The target was large ribosomal subunit protein uL13.

Target sequence: MASQETVVRTDRPIVVDATNHIAGRLSSNVAKLLKQGHRVSIVNCEKIMYSGTRSNLIKEYREFLEINSIINPKHGPVHYRRPDTIITKMIRQMLPYDRKPSGKESIKRLRAYIGSPKELKSLEKIQFEKAKIKKSPSNYTTMGELCRVIGWTE

Starting binder sequence: SEHEAKLERLLAALDEATDLYTLWQVLFDQFMADVRANPDASEDQKRDNRRKARAMQARIRAKKREMEKRRREVEEARQ

Predicted starting complex, target first:
């Protein structure tokens, strides 16, 4: 009997269900897996929990607008302020992206999704228990809610 | 224990500081993408965009310093 553990598994992603994960902690865990060479797919990115109440996040966004002086209607938000894009940016910042080839290759192994695509529904999904919220979800703002505040429509 | 409660408070503060720092980075990346999408901007608009970018970067540096402060507090509490 051949050892099945020696079979190359680079085409099988680790699928992470992001539901109820604190954004920064999820990002650290995913970055670690990417540095180790794993392919990672994150599903349900809109259900990631962002630290801070909706009112506090709106306050931060308004401070940004004051500096930006966004008065020109033509410069409305571009639709790439999506939950999957934001978590990807957070993870990228935890990799040695600009200084090491390994960082650039690591981010290529990451895919992030809003909801759960059909091709991933049958795969077993993991969660990082220490990265999940410990209080009621009502004390956090989902990544979906944050993105809608900053201009996401969908 | 009091040590465990203190560590949990410090970790929560670090989570918030990290998430705020990242929020500002996302907003700044969006601003820079919009700037790059308009290569025909006038010299006045280019100057104004640079001024805004510098102000945003100053706020981002402040958020980064707050995040780093919280990291040190957590590290010290674990000793």
């Amino acid at each position: 009997m051949a050892s099945q553990e020696t079979v190359v598994r680079t085409d099988r992603p680790i699928v992470v269900d992001a539901t109820n994960h604190i954004a920064g902690r999820l990002s650290s865990n995913v970055a670690k897996l990417l540095k180790q060479g794993h392919r990672v797919s994150i599903v349900n990115c809109e259900k990631i929990m962002y630290s801070g109440t909706r009112s506090n996040l709106i306050k931060e966004y308004r401070e940004f607008l004051e500096i930006n002086s966004i008065i020109n209607p033509k410069h409305g938000p571009v639709h790439y302020r999506r939950p999957d894009t934001i978590i990807t940016k957070m993870i990228r910042q935890m990799l040695p992206y600009d200084r090491k080839p390994s960082g650039k290759e690591s981010i290529k192994r990451l895919r992030a999704y809003i909801g759960s695509p059909k091709e991933l529904k049958s795969l077993e999904k993991i969660q990082f228990e220490k990265a999940k919220i410990k209080k009621s979800p009502s004390n956090y703002t989902t990544m979906g809610e944050l993105c809608r505040v900053i201009g996401w429509t969908e | 224990s009091e040590h465990e409660a203190k560590l949990e408070r410090l970790l929560a503060a670090l989570d918030e500081a990290t998430d705020l720092y990242t929020l500002w980075q996302v907003l700044f990346d969006q601003f820079m993408a919009d700037v790059r999408a308009n290569p025909d901007a006038s010299e006045d608009q280019k100057r104004d965009n640079r001024r805004k970018a510098r102000a945003m970067q100053a706020r981002i540096r402040a958020k980064k310093r707050e995040m780093e402060k919280r990291r040190r507090e957590v590290e010290e509490a674990r000793q």

All structures and binding effects described here were computed, and it would take experiments to confirm them.

Trial 1 combined L11Y, W24G and V26E in the binder's first helix, and the predicted effect was unfavorable for binding. W24 had hydrogen-bonded to target E60 and lain against E63, F64 and I67, whereas glycine only grazed F64. E26 kept the valine's contact with target I86 and added K89, and position 11 stayed marginal. Losing the indole seemed the likeliest cost, though it was not tested alone.

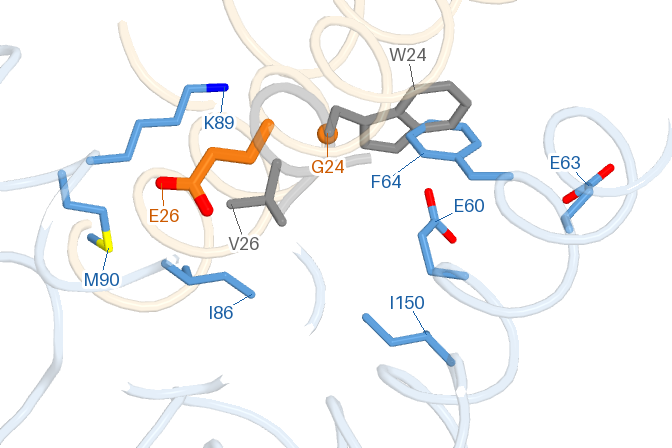
W24G and V26E near target E60, F64, I86 and K89, with old side chains gray, new ones orange and target residues blue. Here and below, any dashes link polar atoms that lie close in one sampled model; only those that persist from model to model count as bonds in the text.

In trial 2, what E16D and S42D did to predicted binding, relative to the start, was improve it. On the first helix, E16 had only brushed target S51, and the shorter aspartate hydrogen-bonded to it, while binder D19 gave up its bond to that side chain. Loop position 42 made no steady contact either way, which suggested that D16 mattered more. Both replacements entered the working design.

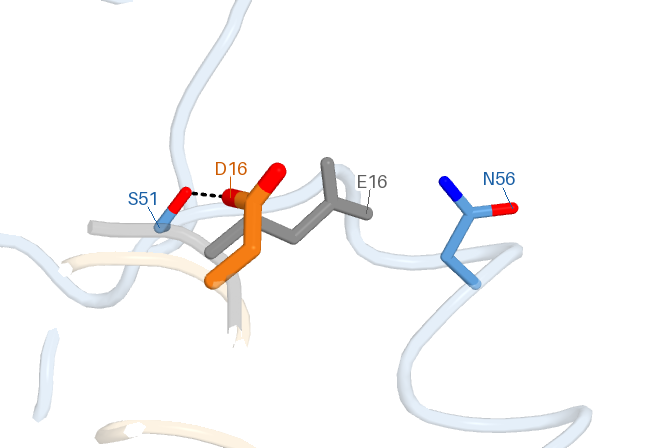
E16D beside target S51 and N56.

For trial 3, with E8F, L11E and D15S, the computed outcome against the working design was a large loss. Binder E8 and D15 had both formed salt bridges with target R25. F8 lay against target K135 instead, S15 scarcely reached I22 and R25, and E11 found no steady partner. Stripping the arginine of its acidic partners was a plausible cause.

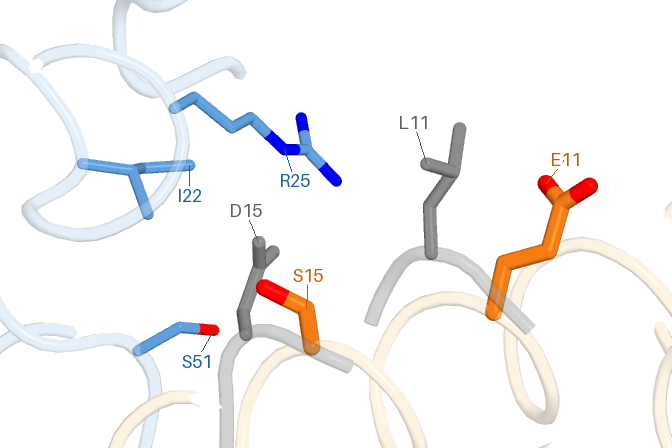
D15S and L11E with target I22, R25 and S51.

Trial 4 made the single replacement D19M, with a favorable effect on modelled binding. The aspartate had sat against target loop residues Y50 and S51, bonding to the S51 backbone. Methionine kept Y50 and reached M90, M143 and L146 on the target's helices, a hydrophobic cluster that presumably suited a flexible, nonpolar chain better than a charge. Binder D16 moved its hydrogen bond to target Y50, and M19 was carried forward.

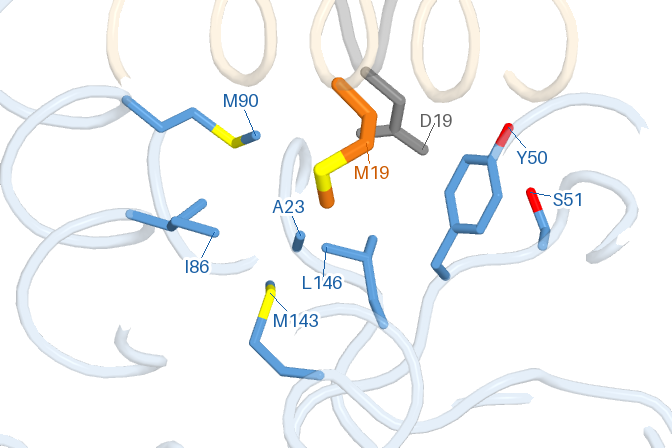
D19M among target Y50, S51, M90, M143 and L146.

What A12E did to predicted binding in trial 5 was essentially nothing. The alanine had made glancing contact with target R25, and glutamate only skimmed R25, S51 and K135 without forming a salt bridge. The working design kept A12.

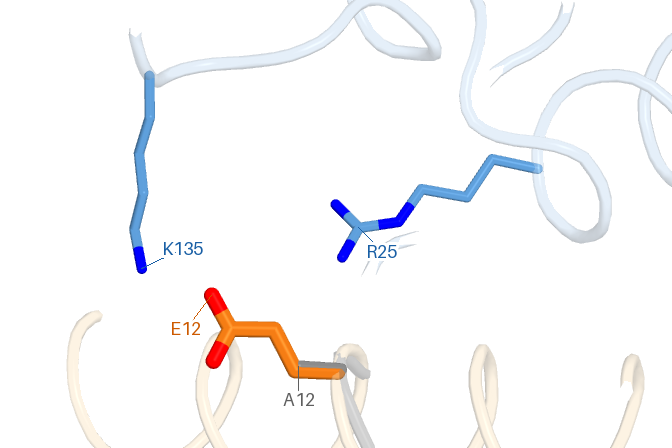
A12E near target R25 and K135.

The modelled outcome for D15L with M19W in trial 6 was a large loss against the working design. L15 abandoned the salt bridge to target R25 and settled against A23, G24, Y50 and M90. W19 still reached the hydrophobic cluster but no longer touched target M90, and binder T22, Q25 and V26 each lost a contact. Either the missing charge or the bulk of the indole could have disturbed the helix's seating.

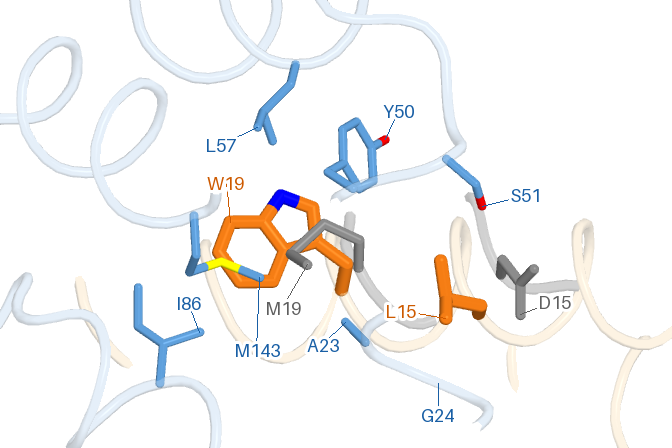
M19W and D15L with target A23, G24, Y50, L57, I86 and M143.

Trial 7 paired Q30G in the first helix with M56I in the second, and the computed effect was neutral. Glycine largely gave up the glutamine's contacts with target Y80 and R81, while binder A33 picked up target P77. I56 held target F64 and I67 but not N68. Neither original side chain appeared essential, and the working design stayed as it was.

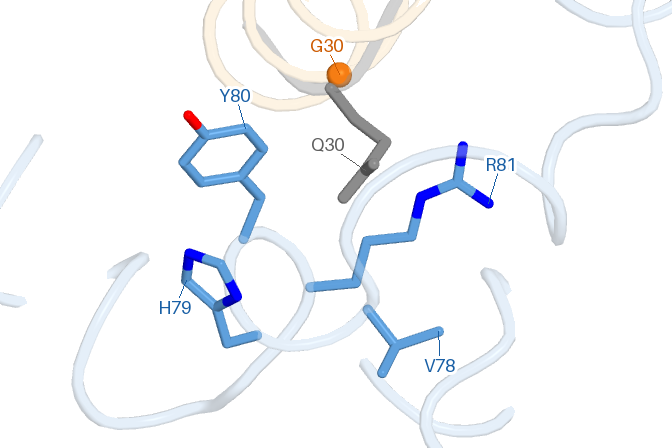
Q30G beside target V78, H79, Y80 and R81.

In trial 8, Y21T and D34S reduced predicted binding relative to the working design. The Y21 ring had rested on target Q93, which threonine hardly reached. D34 had hydrogen-bonded to target H75, and serine made no lasting contact. Both replacements thinned the interface, so the cost could not be assigned to either.

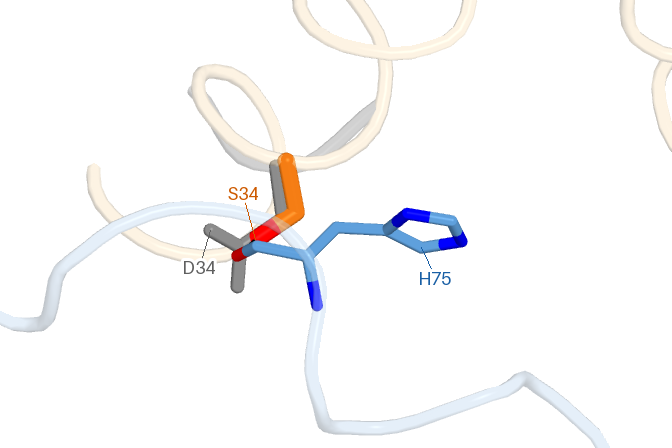
D34S and target H75.

For trial 9, K52I and R59Y in the second helix, the predicted outcome was a loss. K52 had hydrogen-bonded to the backbone of target S69 and touched I67 and N68, whereas isoleucine offered only nonpolar contact with I67 and I71. Y59 lay against target E63 and I67 in place of the arginine's salt bridge to E63. The new packing apparently did not repay what was given up.

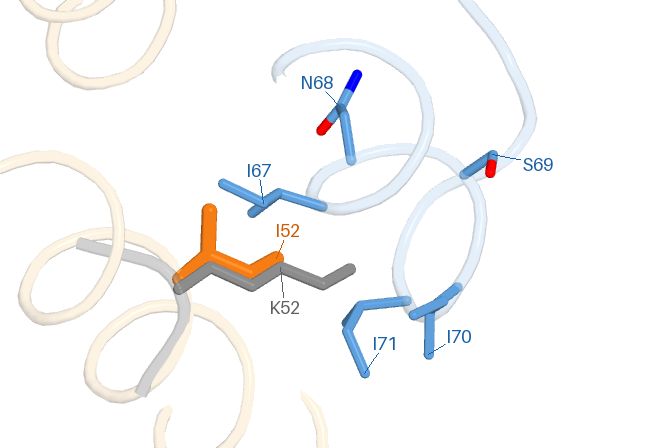
K52I alongside target I67, N68, S69 and I71.

Trial 10 brought together D15A, L27P and R59G, and the effect on computed binding was strongly unfavorable. The salt bridges from binder D15 to target R25 and from binder R59 to target E63 disappeared. L27 had nestled among target Y61, F64, R81 and I150, of which proline kept only F64. The binder also shifted on the target, perhaps because proline, lacking a backbone amide hydrogen, distorted the first helix.

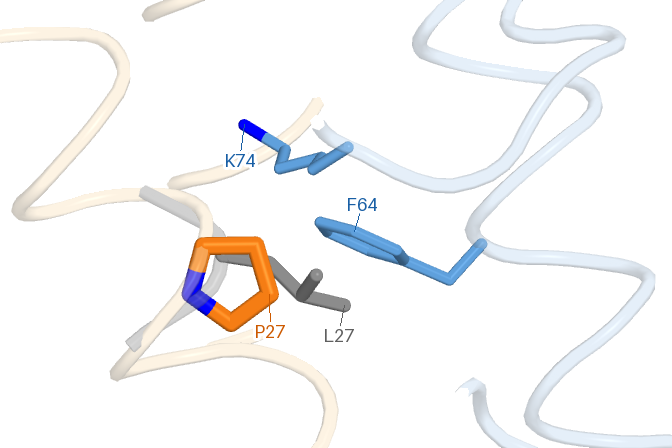
L27P near target F64 and K74, with the old binder laid onto the new pose.

What E8R, D15V and L20R did in trial 11 was sharply reduce predicted binding. R8 made no steady contact and V15 lay against target G24, so both positions again lost their salt bridges to R25. R20 touched target E60, as leucine had, without forming an ion pair. The resemblance to trial 3 supported a need for acidic partners around target R25.

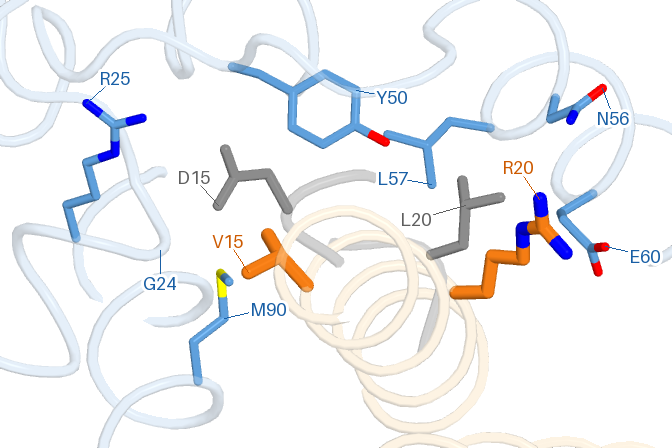
D15V and L20R with target G24, R25 and E60.

The modelled outcome for trial 12, with A12V, T18R and L20G, was a loss against the working design. V12 remained peripheral, R18 extended the threonine's contact with target M90 to M94, and G20 lost the leucine's contact with E60. Binder M19 also slipped off target L146. A glycine in mid-helix may have loosened this stretch, although a charge beside the target's methionines could also have hurt.

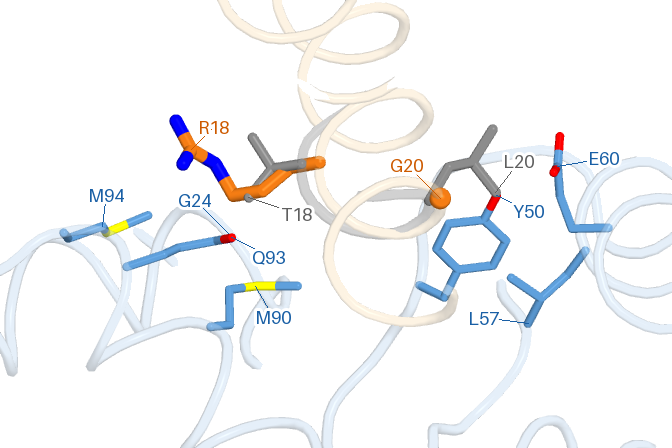
T18R and L20G near target E60, M90 and M94.

Trial 13 tested R59I alone, and the predicted effect was neutral for binding. Isoleucine still leaned on target E63 but could not form the salt bridge, which therefore seemed dispensable. That pointed the loss in trial 9 toward K52I or the tyrosine itself. The working design retained R59.

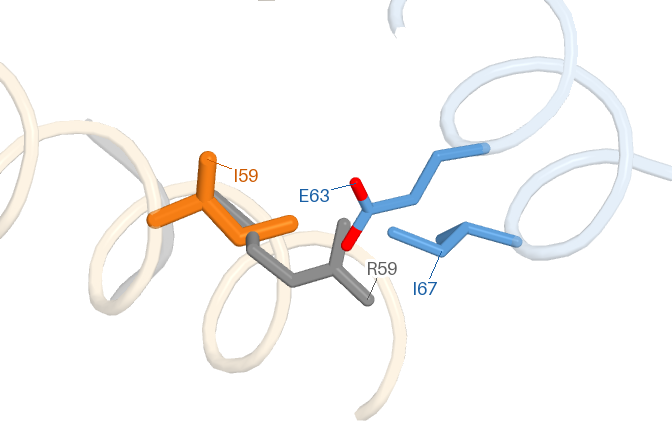
R59I beside target E63 and I67.

In trial 14, L23G and D34S greatly reduced modelled binding relative to the working design. L23 had touched target I150, while glycine only grazed Y61, and S34 lost the hydrogen bond to H75. Binder M19 also came away from target M90 and L146. Since D34S had been part of a milder loss in trial 8, L23G was the stronger suspect, probably leaving a cavity and a less stable helix.

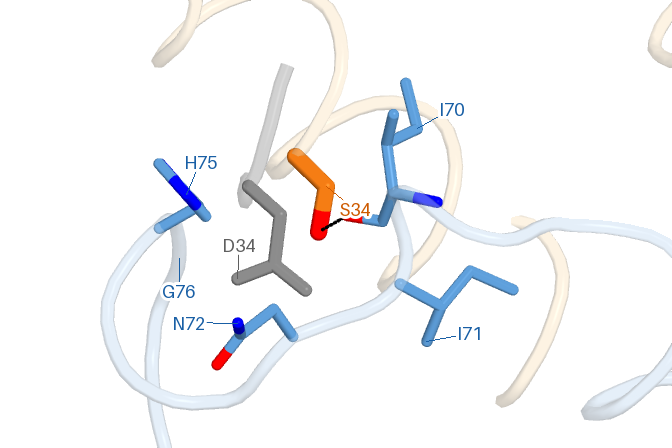
D34S near target I70, H75 and G76.

For trial 15, with A12D, Q30G and M56I, the computed outcome against the working design was a gain. D12 formed a salt bridge with target R25 and touched S51. Binder D15 left R25 and hydrogen-bonded to the backbone of target G24 and S51, while binder L11 closed onto R25. G30 and I56 behaved much as in trial 7, where they had been neutral on the same background, so A12D appeared to make the difference, at least in their company. Glutamate at 12 had done nothing, hinting that side-chain length mattered as well as charge. All three replacements were kept.

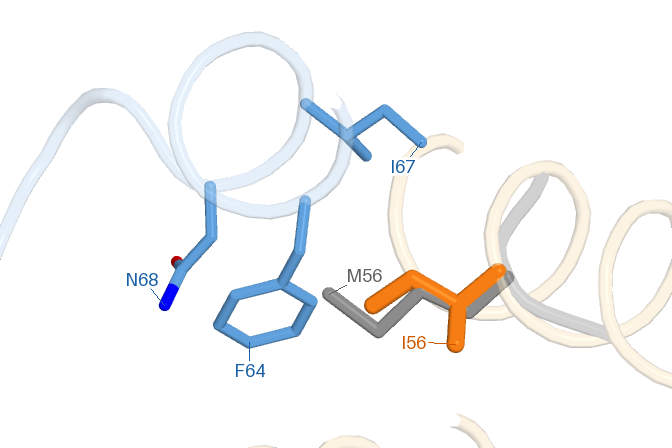
M56I with target F64, I67 and N68.

Trial 16 introduced D34L, with a neutral effect on predicted binding. In the new working design D34 only brushed target H75, and leucine lay against I71 and G76 instead. There was seemingly little to lose or gain at this edge of the interface, and D34 stayed.

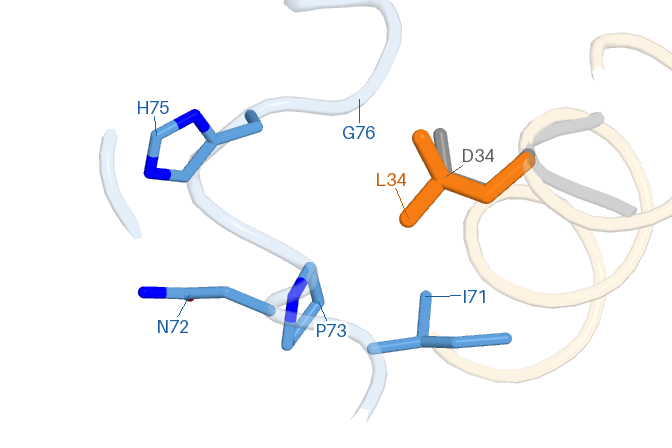
D34L near target I71, H75 and G76.

What T22Y and Q25R did to computed binding in trial 17 was reduce it. T22 had fitted against target I86, K89 and M90 and hydrogen-bonded to Q93; tyrosine lost both that bond and I86. R25 of the binder kept the glutamine's bond to target Q93 but not its contact with K89. Binder T18 and Y21 lost contacts too, consistent with crowding, though repulsion from target K89 was also possible.

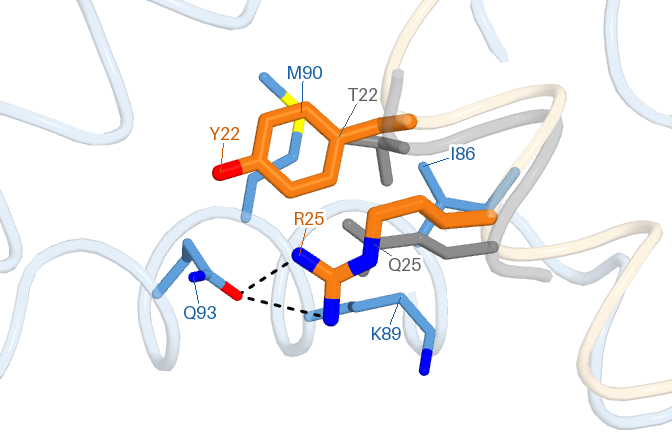
T22Y and Q25R among target I86, K89, M90 and Q93.

The predicted outcome for L27H with K52L in trial 18 was a loss. Histidine kept the leucine's target neighbors Y61, F64 and R81, and even hydrogen-bonded to R81. L52 traded target N68 for I70 and I71, and binder L23 lost target I150. Burying a polar ring may have been costly, or the lysine may have been missed, as suspected in trial 9; the contacts did not settle it.

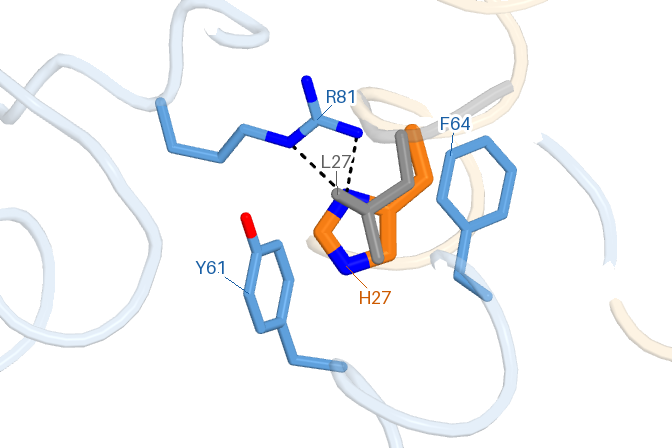
L27H with target Y61, F64 and R81.

Trial 19 combined D16L, M19V and D34H, and the modelled effect was unfavorable for binding. L16 touched target Y50 without the aspartate's hydrogen bond. V19 kept target Y50 and M90 but fell short of M143 and L146, and H34 rested on I71. Trial 4 made the shorter reach at 19 a reasonable explanation, with the lost bond possibly adding to it.

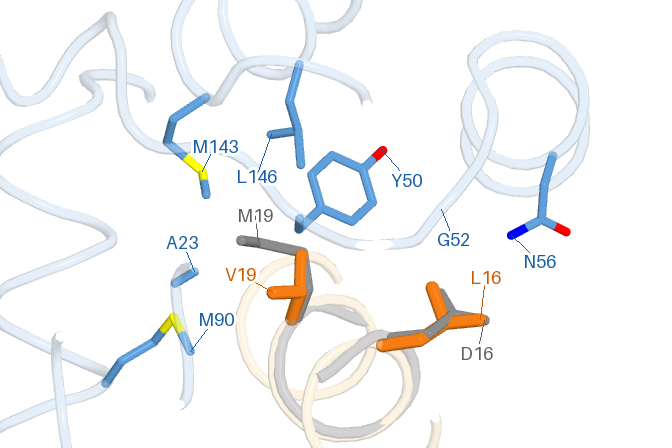
M19V and D16L near target Y50, M90, M143 and L146.

The best design overall was that of trial 15, carrying A12D, E16D, D19M, Q30G, S42D and M56I. It was predicted to bind far better than the start, and its interface was modelled with confidence.

Final binder sequence: SEHEAKLERLLDALDDATMLYTLWQVLFDGFMADVRANPDADEDQKRDNRRKARAIQARIRAKKREMEKRRREVEEARQ

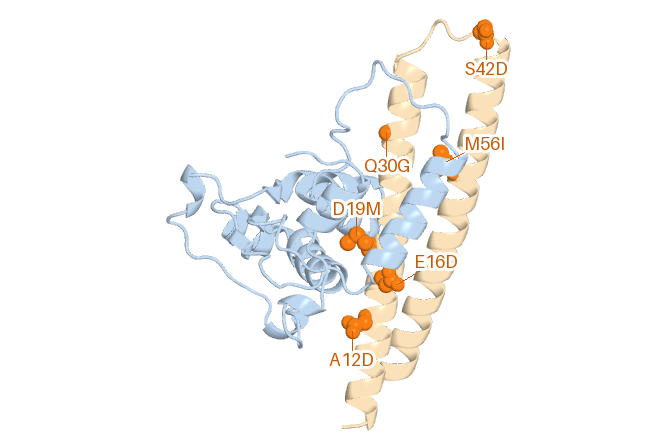
The final complex, with the target pale blue, the binder pale orange and side chains that differ from the start as orange spheres.

Taken together, the predictions favored a first helix with an acidic stretch followed by a largely hydrophobic face. Binder E8 and D12 paired with target R25, while D15 and D16 hydrogen-bonded to target G24, S51 and Y50. Binder position 19 did best with a long, flexible, nonpolar side chain reaching target M90, M143 and L146, the one gain isolated by a single replacement. On the less direct evidence of combined replacements, the models preferred leucines at binder 23 and 27 and tryptophan at 24, covering target Y61, F64, I67 and I150. They also preferred neutral, polar side chains at binder 22 and 25 facing target Q93, and lysine at 52 beside target N68.

Binder positions 30, 34, 56 and 59 each tolerated some change. The variants predicted to fare worst had either lost the acid at 15, in one case alongside a proline at 27, or put glycine at 23. The predictions also weighed against glycine at 20 or 24, bulk at 22, a polar ring at 27 and a short or oversized side chain at 19, though each of those was seen only with other replacements.